The starting design is a 63-residue minibinder that lays two helices against its target, a PhnB-like domain-containing protein.

Target sequence: MTDKIAICLWFDGVAEEAATFYTSLIPDSRVDAVHRTPADFPSGKQGDVLTVEFTLAGRAYLGLNGGPLFKFNEAISLQVYTEDQAESDRLTEALSAVPEAEQCGWVKDRYGLSWQITPRRLVQLLADPDPAKAQRVMQAMMEMKRIDIAAVEAAAESVA

Starting design: MKGFKTQEAAEKYLRNVYLEKFPEIRKELYKAGYSSEDAGEILFALFSQYALEALEIKKEFSQ

In silico complex, binder last:
């Protein structure tokens, strides 16, 4: 690891699978190294994958096969800024594994990690100089699971 | 959202709280001199708070 800080993600035996999955979805991403344990330890047997070094969008991550003791929660999430609806749809369809956890672009993947799939256009619309437009955008997105860019744009331009 | 009898009542209260908060926060951001880009990021963070609290309401009323 050359980065001073890496984000360590705890998995129950599936760190390499998860890293391969994430790096296949996000640009400028790759699996950098897979480290196997030389001996038995509490979370696995000799020769098992212990850690996976990987890069997501140019940032260092470490996947740790720490066992079943800990699970992700919403206190950490990966916020992905998307450029259009096609990118948002692709990432939502690939990542969202828990339909009941979808809200305002939040999704939960099959490993329990939370993501925020955030169109850049939505952020711009919330900052529109016209406060009435921004308020209509806010009101429209509060009812959404996946952010629909065309619907929030229509809300911004509506006359009430 | 302890103290509400139905999911609908809790969700309506939550939406109203955030609908009141949004213009207040927006006003303070511009008063403090934030750029539109920075203001947009901060206002989106307010929606992340809303989104997670909305999901917690759904969990609490799931049986």

The binder's first helix runs along target residues L126 to M142. Its second crosses the strand residues Y81, W106 and Q116 and reaches the loops bearing E74 and Q103. All structures and binding effects here are computed from modelled interfaces, not measured. Each step alters the parent sequence, the best design so far, and substitutions carry forward only if they improve on it.

## Step 1: F22N

With F22N, the binder is predicted to hold the target more loosely. The phenylalanine in the first helix lies against target L126, A134, Q135 and M138, whereas asparagine reaches only M138. A small polar group probably covers this largely nonpolar patch poorly.

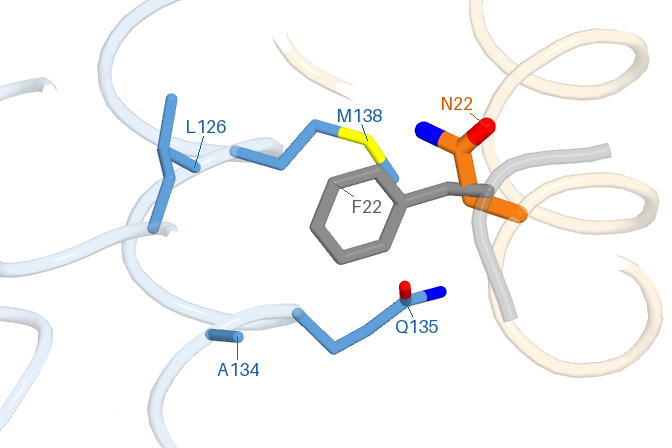
F22N with target L126, A134, Q135 and M138, showing the old side chain in gray, the new in orange and target residues in blue. The close-ups each come from a single predicted structure, whose polar contacts are dashed; the text goes by what most predictions agree on, which may be fewer bonds.

## Step 2: Y18F and L55V

Here Y18F and L55V are examined, and predicted binding is diminished. Either ring at position 18 only grazes target M138 and M142. In the second helix, the shorter valine keeps target A101 but loses Q103, which may contribute.

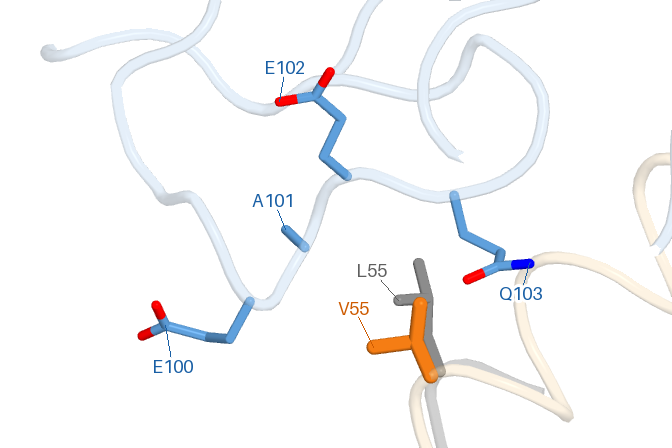
L55V with target A101 and Q103.

## Step 3: R15K and F47A

For R15K with F47A, the computed result is a gain in binding, and both enter the parent sequence. Lysine stays against target M142 and adds a salt bridge to E143. Alanine 47, in the second helix, keeps target M141 and trades M142 for M138, so a ring seems unnecessary there. Neither substitution can be credited alone.

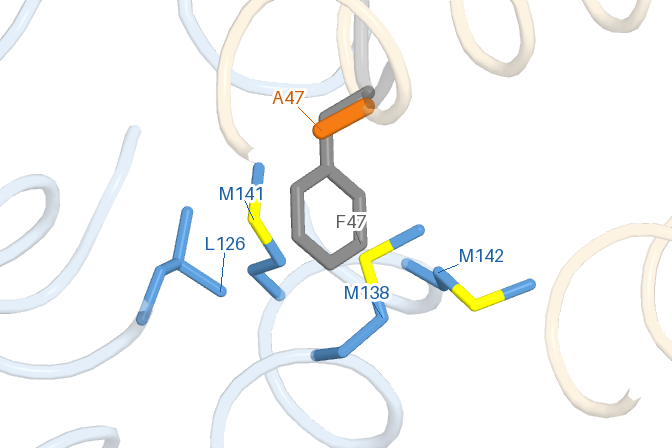
F47A with target M138, M141 and M142.

## Step 4: K15M and L43W

With K15M and L43W, predicted affinity falls. Uncharged methionine still touches target E143 but cannot form the salt bridge. Tryptophan leaves target L126 for A134, Q135 and M138, while binder F22 loses L126, A134 and Q135, suggesting that the larger ring displaces it.

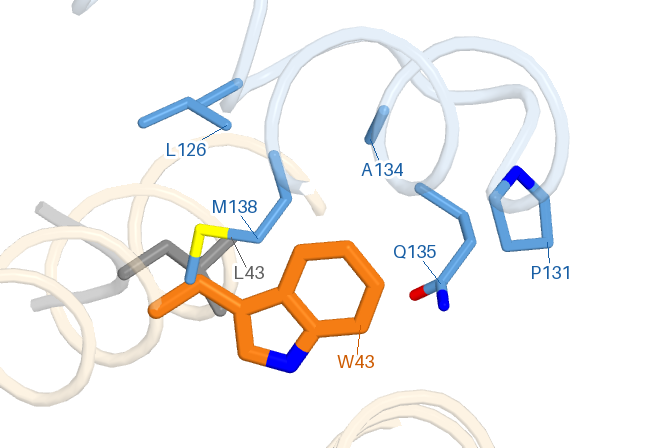
L43W with target L126, A134, Q135 and M138.

## Step 5: F44M

F44M is expected to raise affinity and is retained. Methionine, in the second helix, preserves contact with target T118, L122, V123 and L126 while giving up polar Q79. Its flexible chain may fit this mostly hydrophobic surface more comfortably than a rigid ring.

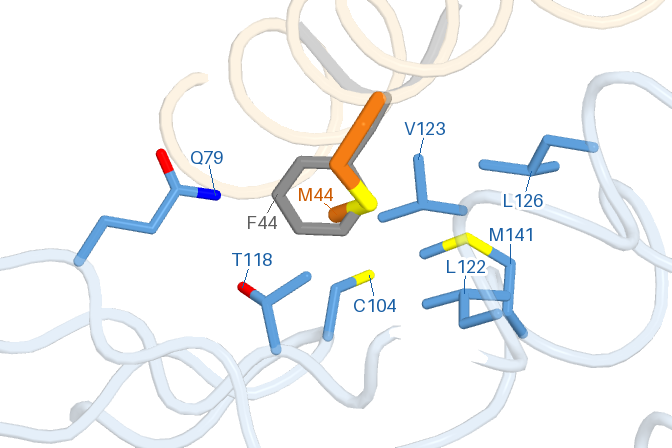
F44M with target Q79, T118, L122, V123 and L126.

## Step 6: L19S and K58L

L19S with K58L is flagged for a large predicted affinity loss. Serine keeps the backbone hydrogen bond to target Q135 but loses leucine's packing against Q139 and M142. Near the binder's end, leucine 58 cannot replace lysine's hydrogen bond to target Q103 and rests against acidic E100 instead.

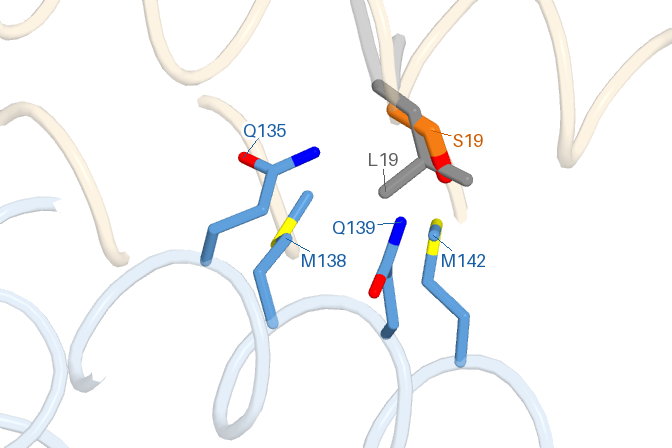
L19S with target Q135, Q139 and M142.

## Step 7: I25L and A54M

The variant with I25L and A54M is predicted to bind more tightly and becomes the parent sequence. Position 25 has no consistent target contact with either residue. Methionine 54 touches target Q103, as alanine does, and binder A51 gains target W106. These modest changes do not clearly explain the improvement.

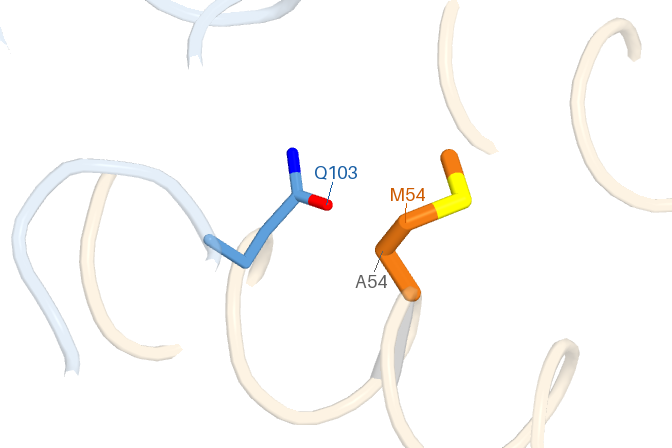
A54M with target Q103.

## Step 8: R26H and A51P

When R26H and A51P are examined, modelled binding is greatly diminished. Histidine keeps the hydrogen bond to the target's D128 backbone, loses that to L126, and shifts from A134 to P129 and P131. Proline retains alanine's contacts but may distort the second helix, and neighbouring Y50 loses its hydrogen bond to the target's M142 backbone.

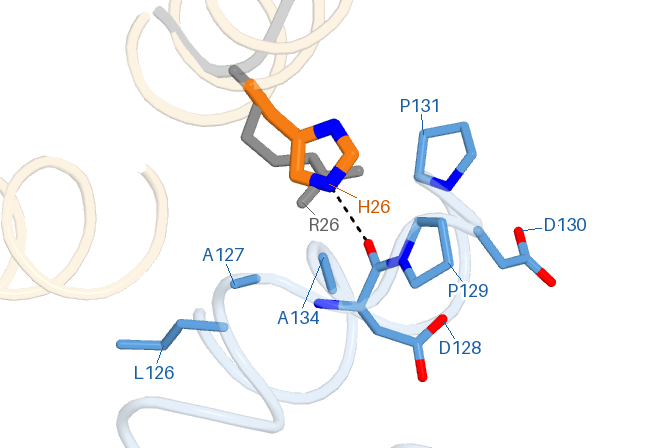
R26H with target L126, D128, P129, P131 and A134.

## Step 9: L43F and Y50L

For L43F with Y50L, the result is a predicted loss of binding. Phenylalanine keeps target L126 and adds A127. Leucine 50 still touches target M142, but loses C104 and lacks a hydroxyl to bond with the M142 backbone, a plausible cost.

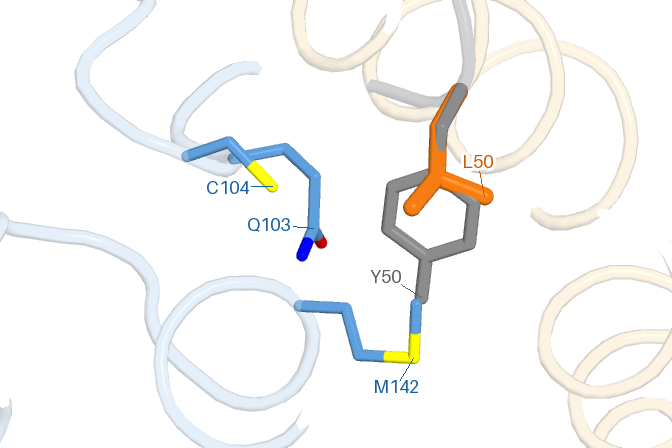
Y50L with target C104 and M142.

## Step 10: G40M and A47Y

With G40M and A47Y, computed affinity falls sharply. Methionine engages target V123, Q124 and A127 where glycine makes little contact, and tyrosine leaves M138 for C104 and L122 while keeping M141. Binder E41 loses target Y81 and binder L43 loses L126, suggesting that the added bulk pushes the second helix out of place.

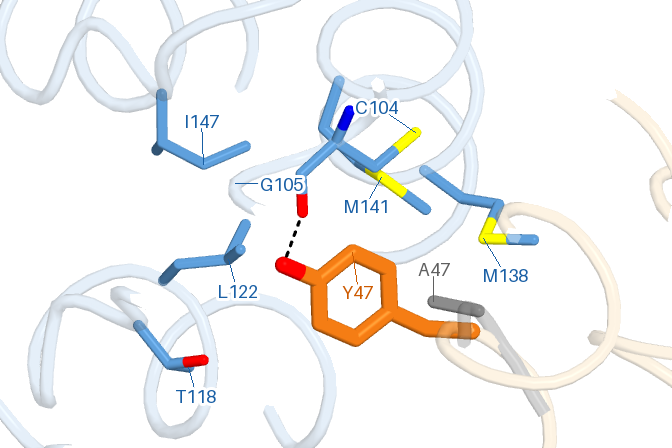
A47Y with target C104, L122, M138 and M141.

## Step 11: R26M and K59Y

R26M with K59Y is expected to lower affinity greatly. The variant cannot be placed reliably on the target, so its contacts are unknown. Methionine lacks the donors that arginine offers the target's L126 and D128 backbone, and tyrosine lacks the charge that pairs with target E74. Either could matter.

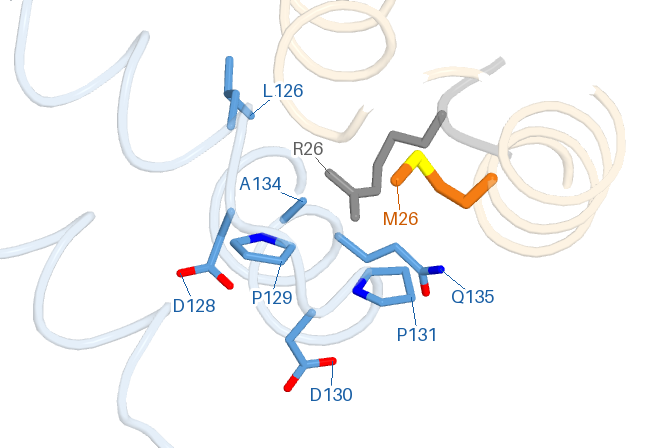
R26M with target L126, D128 and A134.

## Step 12: E41G and M54V

E41G with M54V is flagged for a predicted affinity loss. Glycine gives up the hydrogen bond and packing with target Y81 and merely brushes V123. Valine still meets target Q103. Both residues also favor helices less than those they replace.

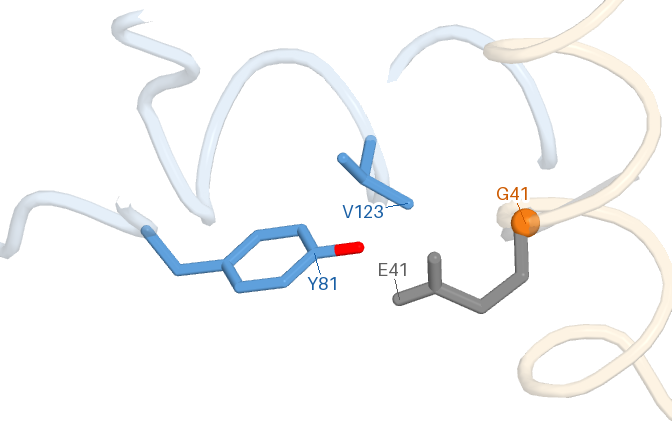
E41G with target Y81 and V123.

## Step 13: K15R and M44F

Restoring two starting residues through K15R and M44F gives a binder predicted to bind more loosely. Arginine also forms the salt bridge to target E143, so that interaction is not unique to lysine. Phenylalanine adds target Q79 and M141, while binder A51 loses target W106. As in step 5, broader contact at position 44 is not necessarily better.

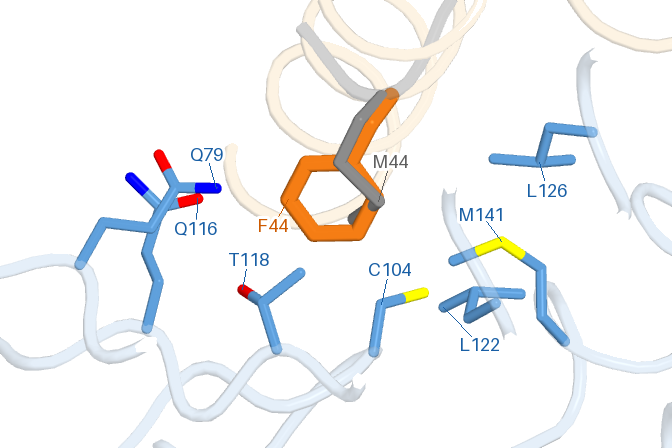
M44F with target Q79, T118, L122, L126 and M141.

## Step 14: L19F and L52H

Here L19F and L52H are examined, and predicted binding is much diminished. Phenylalanine lies against target Q135 and Q139 but loses M142. Histidine keeps leucine's partners, target E74 and W106, yet binder K59 loses its salt bridge to E74 and binder A51 loses W106. Both sites may be sensitive to shape.

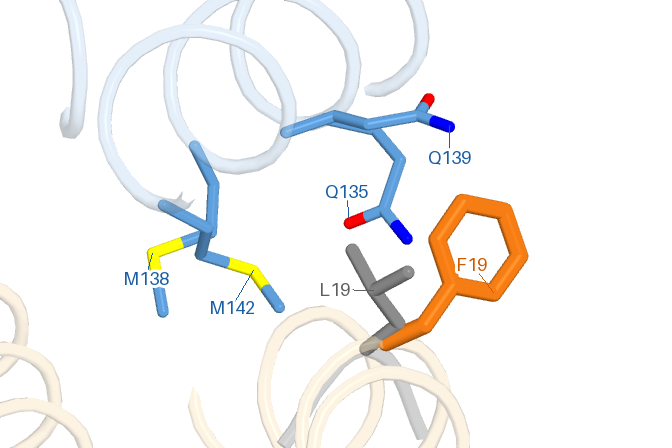
L19F with target Q135, Q139 and M142.

## Step 15: R26Y and Y50F

For R26Y with Y50F, the modelled result is a loss of binding. Tyrosine 26 bonds to the target backbone at D128 and P129 instead of L126 and D128, and adds packing against A127 and P131. Phenylalanine 50 keeps target C104 and M142 but loses the backbone hydrogen bond, again hinting that the hydroxyl is useful.

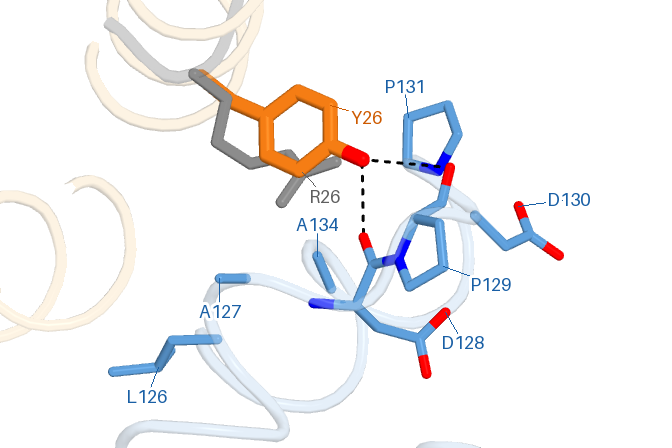
R26Y with target L126, A127, D128, P129 and P131.

## Step 16: Y18F and S48Q

With Y18F and S48Q, predicted affinity falls. Position 18 again makes only glancing contact. Glutamine keeps the hydrogen bond to target Q116 but loses serine's contact with W106, and binder E56 comes close to the like-charged target E74. Y18F, shared with step 2, is never tested alone and may also contribute.

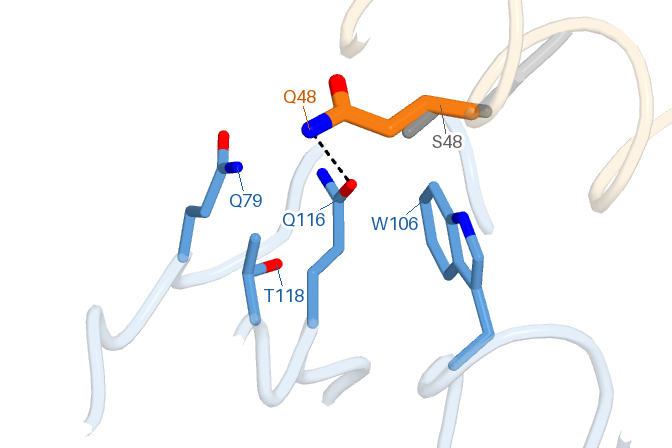
S48Q with target W106 and Q116.

## The final design

The best design comes from step 7 and carries R15K, I25L, F44M, F47A and A54M. It is predicted to bind far better than the starting design, with a confidently modelled interface.

Final sequence: MKGFKTQEAAEKYLKNVYLEKFPELRKELYKAGYSSEDAGEILMALASQYALEMLEIKKEFSQ

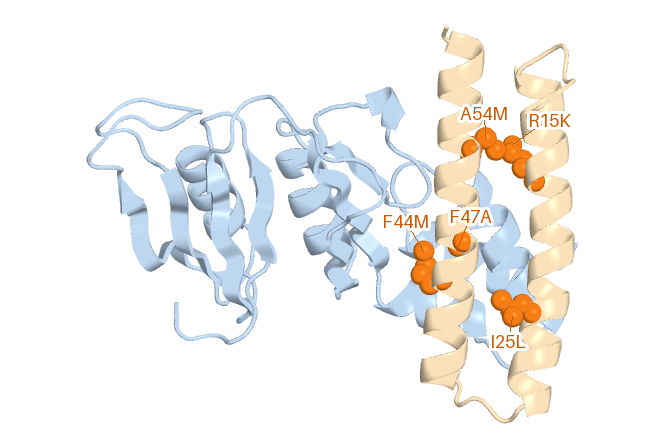
The final complex, with the target pale blue, the binder pale orange and side chains that differ from the start as orange spheres.

## What the target favors

The predictions favor hydrophobic side chains of fitting size over the target's L122 to M142 surface. The clearest cases, each tested alone, are binder F22 against target L126, A134 and M138, and flexible M44 against target L122, V123 and L126. Paired substitutions suggest keeping leucine at binder positions 19, 43, 52 and 55, with small residues at 40, 47, 48 and 51.

Around this core, the favored design places polar groups precisely, though this evidence also comes from pairs. Binder K15 and K59 meet target E143 and E74, binder R26 and Y50 bond to the target backbone, and binder E41, S48 and K58 bond to target Y81, Q116 and Q103.

The predictions argue against removing these polar groups, putting small polar residues at 19 or 22, introducing proline into the second helix, or crowding positions 43, 44 and 47 with aromatic rings.